Scientist: The target is a cupin domain-containing protein from Hyphomicrobiales: MSLVDIDQATAWDPRLDAIAAAPGNHHVLYEDDVIRVLSVTVAPGESEPVHHHRWPSVFVIDRLAKLRDFDGEGNEIALPFPATFDMPLILKLPPQPAHAVRNEDVVAVHGTRIEFKQGFPK

The starting binder is a nanobody, numbered sequentially along its chain: QVQLVESGGGLVQAGGSLRLSCAASGSTFSIEIMGWYRQAPGKQRDFLAVINTEGITGYADSVKGRFTISRDNAKNTAYLQMNSLKVEDTAVYYCAASDPNDITTDYWGQGTQVTVSS

This is the structural model for those sequences.
């Protein structure tokens, strides 16, 4: 088993789920057995608590800010943004291991994240 | 090209205050966002505060209530008023400015040392 396989087999600790660990930044708008829809915001100057997103998602960002991203150990990591984009910014994301975003801007970031509990449709 | 020059650093006793300045020059475009960061030896550069041309601010939780960012748009200068300084505030303080045409690109000053003694 490779180190990549071990990381993928690691249990998603429910205490680090976005709504458990970062409840001030992630609000459930809708949930059923197939999807969970979150309203996501990070206020000016705010750092999120460390959390993960265990399901793949489509994330529609309608208000962007200058952001930096950090892994669960506090090391800076790249934002999953394309090189160029129009607003709203639409991201198709795999499950995200533990991370925390910091908003280094004067405006809040806001987006809607649609999580697919059974994976993306094939 | 934008050039940023920080000043006002120095040695100060814990509980004291210090005011940093960052003068921006060298471009025909206006600087929309200016900010302050710091870096202690062996640590990552840490965000402190930002301000836009309308005076709207964002602060890191670690300095909220103790540090105040302000700016003088006519001089293209940002200021950081630091009160109630702690030994943990010892670092090199950097000014940053954002390109209005590319908010992902920052210009950085050379830094000014702030040392807080107990």
């Amino acid at each position: 088993m490779s180190l990549v396989d071990i990381d993928q087999a690691t249990a998603w600790d429910p205490r680090l789920d976005a709504i458990a660990a970062a409840p001030g930044n992630h609000h459930v708008l809708y949930e059923d057995d197939v999807i969970r829809v979150l309203s996501v915001t990070v206020a000016p100057g705010e750092s999120e608590p460390v959390h993960h997103h265990r399901w793949p998602s489509v994330f529609v960002i309608d208000r962007l800010a200058k952001l930096r991203d950090f892994d669960g150990e506090g090391n800076e990591i790249a934002l999953p943004f394309p090189a160029t984009f129009d607003m709203p910014l639409i991201l198709k994301l795999p499950p995200q291991p533990a991370h925390a975003v910091r908003n280094e801007d004067v405006v809040a970031v806001h987006g809607t994240r649609i999580e697919f509990k059974q994976g993306f449709p094939k | 090209q934008v050039q940023l020059v920080e000043s006002g650093g120095g040695l100060v006793q814990a509980g004291g205050s210090l005011r940093l300045s960052c003068a921006a020059s060298g471009s025909t475009f206006s600087i929309e966002i200016m900010g302050w960061y710091r870096q202690a030896p062996g640590k990552q550069r840490d965000f402190l505060a930002v301000i836009n041309t309308e005076g709207i601010t964002g602060y890191a939780d670690s300095v909220k209530g103790r540090f105040t960012i302000s700016r003088d748009n006519a001089k293209n200068t940002a200021y950081l008023q630091m009160n109630s300084l702690k030994v943990e505030d010892t670092a090199v303080y950097y000014c940053a400015a954002s390109d209005p045409n590319d908010i992902t690109t920052d210009y950085w000053g050379q830094g000014t040392q702030v040392t807080v003694s107990s």

Colleague: Every structure and effect on binding here is a prediction, presumably a reasonable guess, but not a measurement.

Scientist: The first step is N52Q, in the binder's CDR2. Is it a gain or a loss for binding?

Colleague: A large predicted loss. Asn52 rests against target Val106, and with glutamine the binder has no reliable placement. The amide is the same, so perhaps the extra length fits poorly. The starting design remains the current lead.

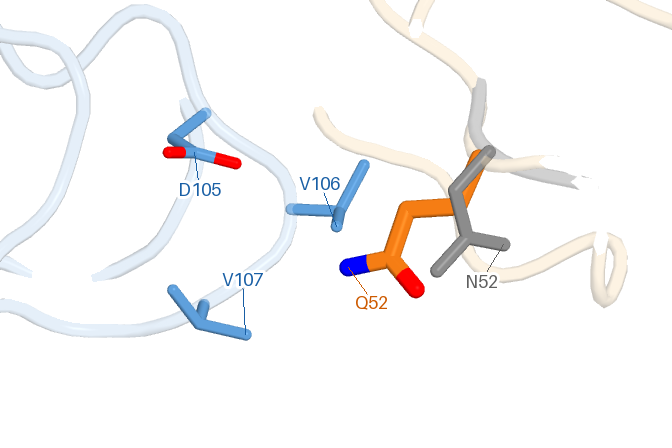
N52Q laid onto the earlier pose, with the old side chain gray, the new one orange, and target Asp105, Val106 and Val107 blue. These views use one predicted model apiece and draw its polar contacts as dashes; only those that persist from model to model count as bonds in the text.

Scientist: Rate D106A, in CDR3: helps, hurts, or neutral?

Colleague: It is predicted to hurt badly. Binder Asp106 forms a salt bridge with target Lys66, and the alanine variant finds no convincing pose. Alanine cannot pair with lysine, which suggests that a negative charge near Lys66 matters.

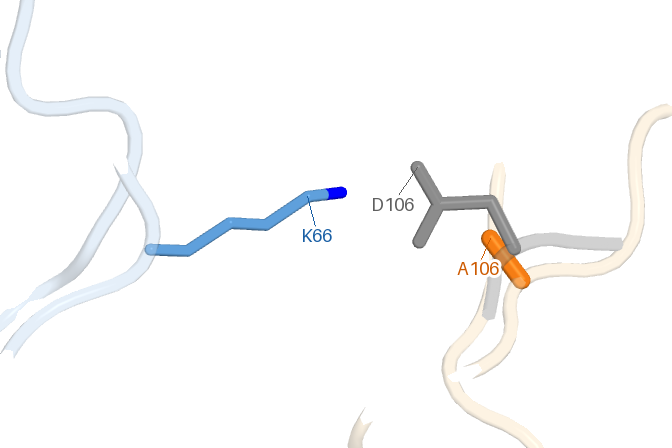
D106A laid onto the earlier pose, beside target Lys66.

Scientist: Does binding survive N101R, also in CDR3, intact?

Colleague: Yes, it is predicted to stay about the same. Neither residue keeps a steady hold on the target. Elsewhere, binder Gln44 gains a hydrogen bond to the backbone of target Glu76, without evident benefit. The change is not kept.

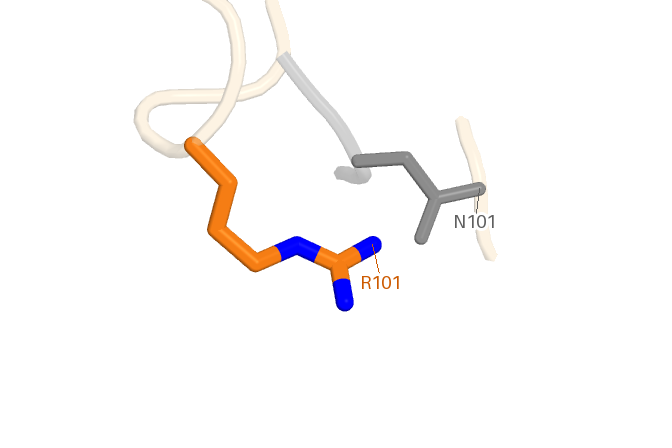
N101R, with the old binder laid onto the new pose.

Scientist: Are S98D and T105Y together, both in CDR3, a gain or a loss?

Colleague: A predicted gain, and both enter the current lead. Ser98 only grazes target Lys66, whereas Asp98 sits against it and forms a salt bridge. Thr105 has no steady contact, but Tyr105 lies against that same lysine. A carboxylate suits lysine's charged tip and an aromatic ring suits its hydrocarbon stem, though this step cannot divide the credit.

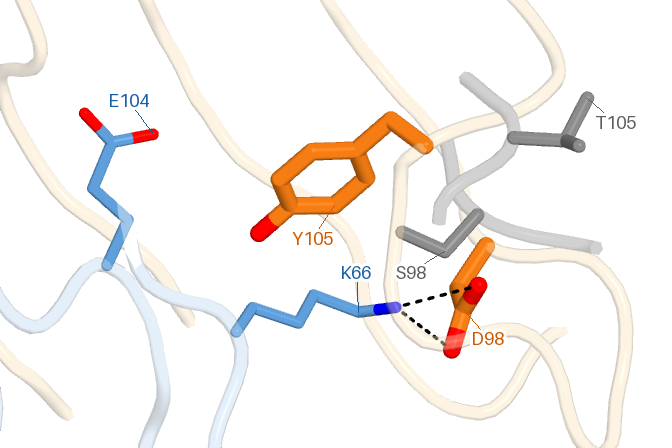
S98D and T105Y, with target Lys66 and Glu104.

Scientist: Does Y105D help, hurt, or make no difference?

Colleague: It hurts predicted binding, so Tyr105 stays. The ring's contact with target Lys66 disappears, and aspartate establishes none of its own despite its complementary charge. This position seems better served by a large side chain that can reach the lysine.

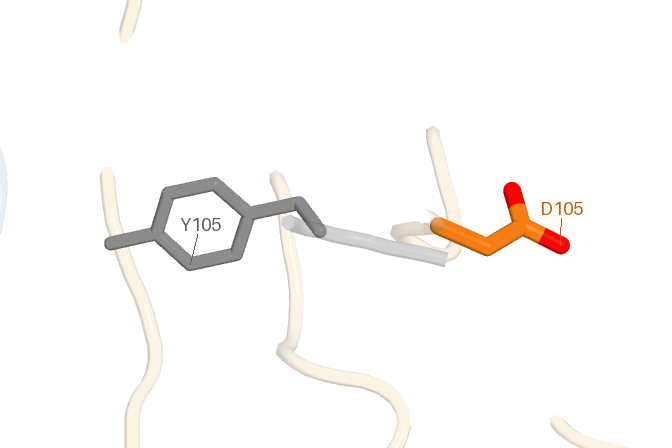
Y105D, with the old binder laid onto the new pose.

Scientist: Does binding survive I51R in CDR2 combined with D98I in CDR3?

Colleague: No, it is predicted to weaken sharply. In the current lead, Ile51 brushes target Val106 and Asp98 pairs with target Lys66; the variant cannot be placed with confidence. Losing the salt bridge is a plausible cause, but arginine could also disturb the nanobody's own packing.

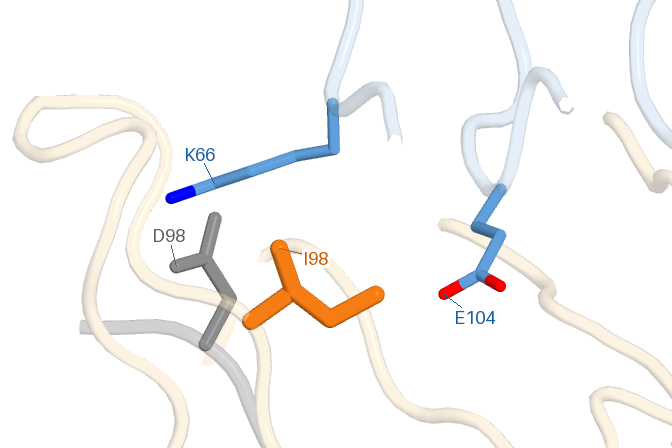
D98I, with target Lys66 and Glu104.

Scientist: In your view, is D98T with I103D, both in CDR3, a gain or a loss?

Colleague: A loss, as modelled. Asp98's salt bridge and Ile103's backbone hydrogen bond, both to target Lys66, vanish, and neither replacement makes a lasting contact. Binder Gln44 also loses a hydrogen bond to the backbone of target Gly74. A looser grip on the lysine would explain it, but neither change is isolated.

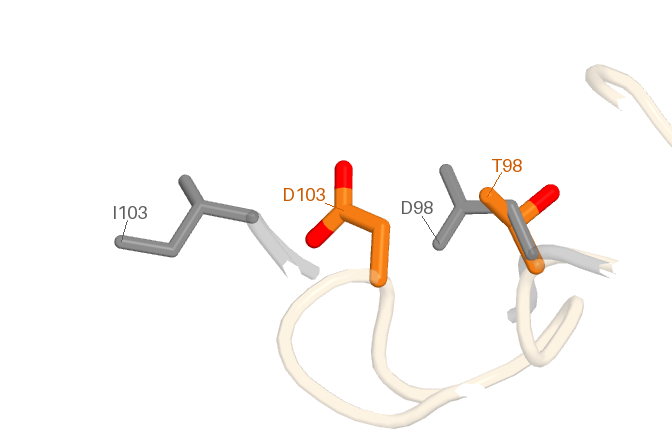
D98T and I103D, with the old binder laid onto the new pose.

Scientist: How would you rate I33T, in CDR1?

Colleague: It helps greatly in the prediction and joins the current lead. Ile33 presses against target Val106, while Thr33 has no steady contact, so the contacts do not explain the gain. Possibly a smaller, more polar side chain is easier to accommodate near target Asp105.

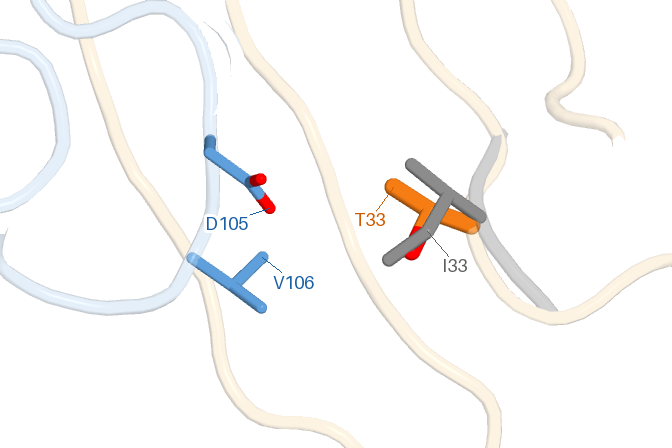
I33T, with target Asp105 and Val106.

Scientist: Does binding come through D102R, in CDR3, intact?

Colleague: Yes, and it is predicted to improve, so the change is kept. Binder Asp102 skims target Lys66, and the arginine has no consistent partner on the target. However, neighbouring Ile103 gains contact with target Leu64. The benefit may be indirect, with the loop settling so that these hydrophobic side chains meet.

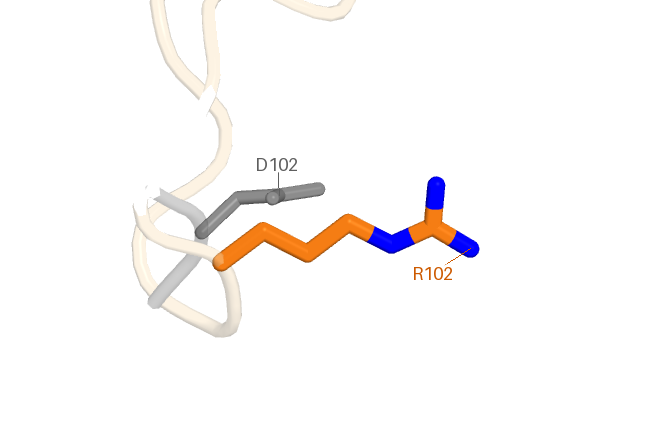
D102R in the binder, with no target residue close enough to draw.

Scientist: Is T104D, in the same loop, a gain or a loss?

Colleague: A predicted loss. Threonine and aspartate both make only glancing contact with target Lys66. The backbone of binder Arg102 gains a hydrogen bond to that lysine, but binder Phe47 loses contact with target Gly45, and Tyr105 loses its hydrogen bond to the backbone of target Glu104. The added acid may shift the wider interface unfavorably.

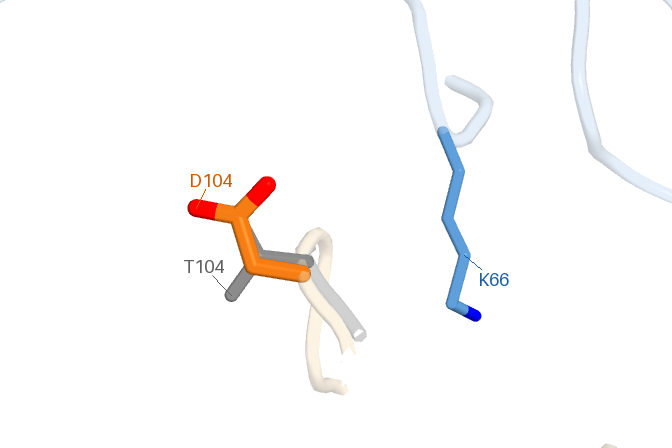
T104D, with target Lys66.

Scientist: Rate T57G, in CDR2: helps, hurts, or neutral?

Colleague: Hurts, by the prediction. Thr57 lightly touches target Pro44 and Val106, and glycine retains only the touch on Val106. The backbone bond from binder Arg102 to target Lys66 appears here too. Glycine may make this stretch too flexible, next to where binder Ile56 meets Val106.

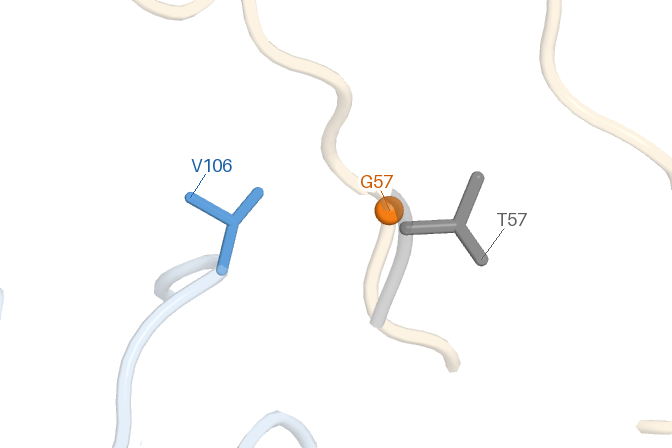
T57G, with target Val106.

Scientist: Does binding survive T57F intact?

Colleague: No, it is expected to weaken. Phenylalanine grazes target Pro44 and Val106 as threonine does, and binder Arg102 again gains its backbone bond to target Lys66, so the contacts offer little explanation. Since both removing and enlarging the side chain cost something, threonine's small, branched, polar form may support the local structure. Thr57 stays.

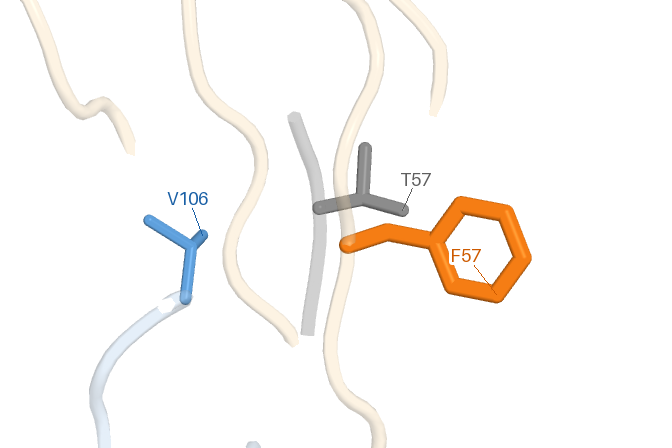
T57F, with target Val106.

Scientist: Would you call V50L in CDR2 with I103V in CDR3 a gain or a loss?

Colleague: A large computed loss. In the current lead, Val50 nestles against target Glu104, Asp105 and Val106, while Ile103 meets the hydrophobic patch of target Leu64, Phe81 and Phe85. The variant has no dependable pose. Leucine might crowd the first site, or valine might underfill the second; either or both could be responsible.

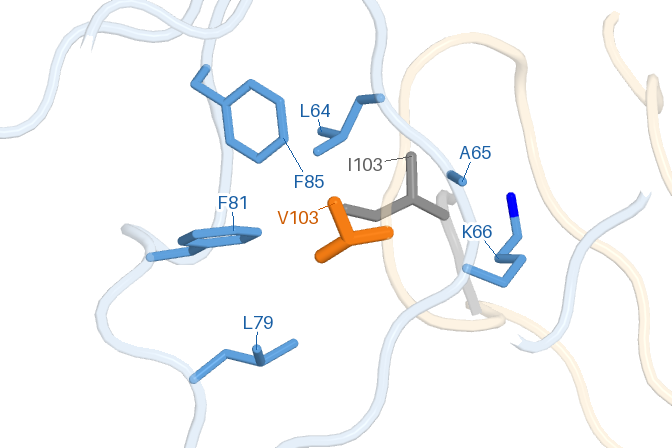
I103V, with target Leu64, Ala65, Lys66, Leu79, Phe81 and Phe85.

Scientist: Does D99E, in CDR3, help, hurt, or neither?

Colleague: It is predicted to hurt. Asp99 has no steady target contact, while the longer glutamate just reaches target Lys66, and binder Arg102 gains the backbone bond to that lysine. Those additions do not account for the decline, and Asp99 is retained.

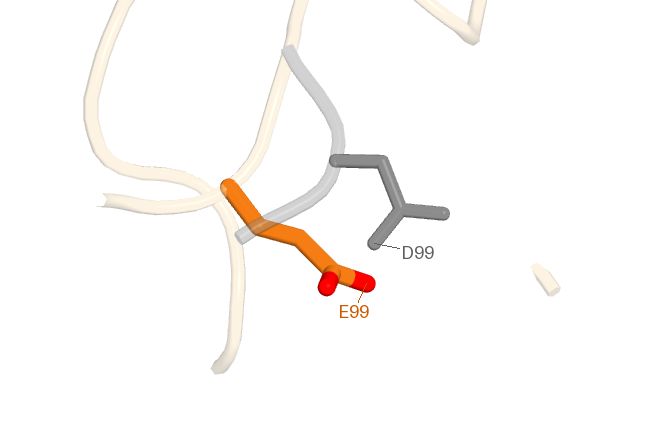
D99E, with no target residue close enough to draw.

Scientist: Does binding survive T33I, which restores the original CDR1 residue?

Colleague: No, modelled binding weakens. In the current lead, Thr33 brushes target Lys66 and Asp105, and isoleucine adds a faint touch on target Val106. Binder Arg102 gains its backbone bond to Lys66, but Ile103 loses contact with target Leu64. Threonine is thus preferred in both backgrounds, perhaps because it leaves CDR3 room to settle.

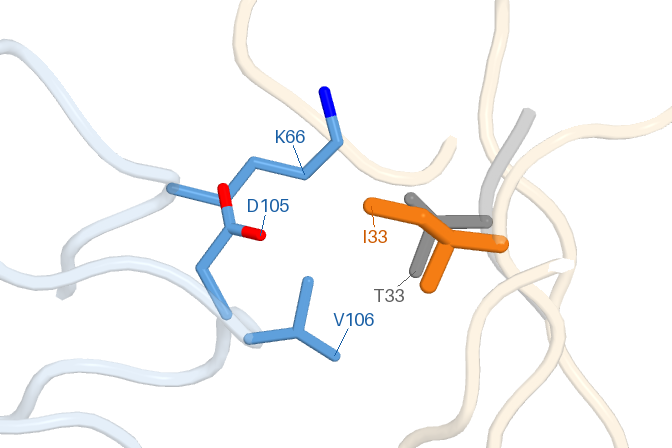
T33I, with target Lys66, Asp105 and Val106.

Scientist: Is Y59G, in CDR2, a gain or a loss?

Colleague: Seemingly neither; the prediction is a wash. Tyr59 only skims target Pro44 and Gly45, and glycine still skims Gly45. The ring appears to contribute little at this edge of the interface, and the current lead is unchanged.

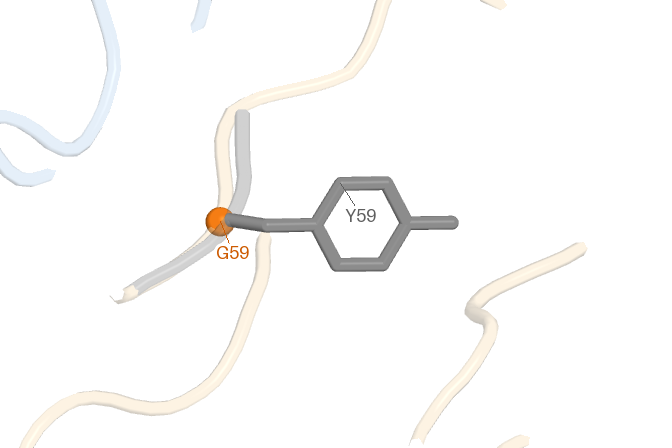
Y59G, with no target residue close enough to draw.

Scientist: Which design comes out best overall?

Colleague: The one carrying I33T, S98D, D102R and T105Y. It is predicted to bind far better than the start, with a confidently modelled interface: QVQLVESGGGLVQAGGSLRLSCAASGSTFSIETMGWYRQAPGKQRDFLAVINTEGITGYADSVKGRFTISRDNAKNTAYLQMNSLKVEDTAVYYCAADDPNRITYDYWGQGTQVTVSS

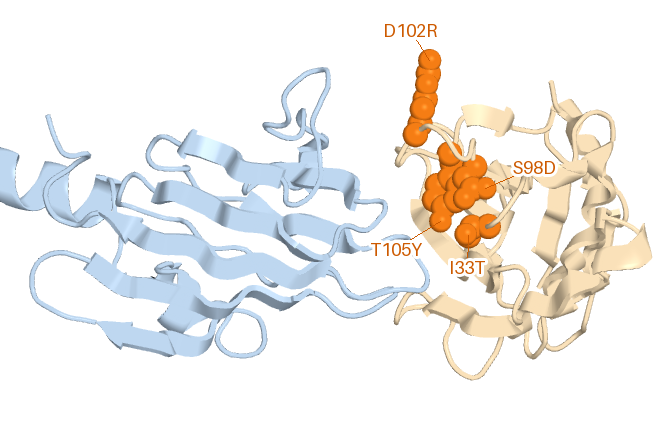
The final complex, with the target pale blue, the binder pale orange, and side chains that differ from the start as orange spheres.

Scientist: What does this target want from a binder?

Colleague: The predictions favor surrounding target Lys66 with an acid at binder position 98 and an aromatic ring at 105, where tyrosine also bonds to the backbone of target Glu104. Nearby, hydrophobic Ile103 covers target Leu64, Phe81 and Phe85. The binder's small, polar Thr33 and its Arg102 appear to help indirectly.

They also favor keeping the fit of binder Val50, Asn52 and Ile56 around target Val106. The framework supplies much of the remainder, though no step tests it. Tyr37 hydrogen-bonds to target Glu104, Asp46 forms a salt bridge with target Arg102, and Phe47 lies against target Gly45, Arg102 and Glu104. Gln44 bonds to the backbone of target Gly74 and Glu76, and the backbone of Arg45 bonds to target Arg68.

On the binder, the predictions argue against lengthening Asn52 or Asp99, putting aspartate at 104 or 105, restoring isoleucine at 33, or replacing Thr57 with glycine or phenylalanine. Removing the acid at 106 is very costly in the starting design, and changes to Val50, Ile51, Asp98 and Ile103 fare poorly, although they are seen only in pairs. An extra hydrogen bond is not enough in itself: every variant that gains the one from binder Arg102's backbone to target Lys66 is predicted to bind less well.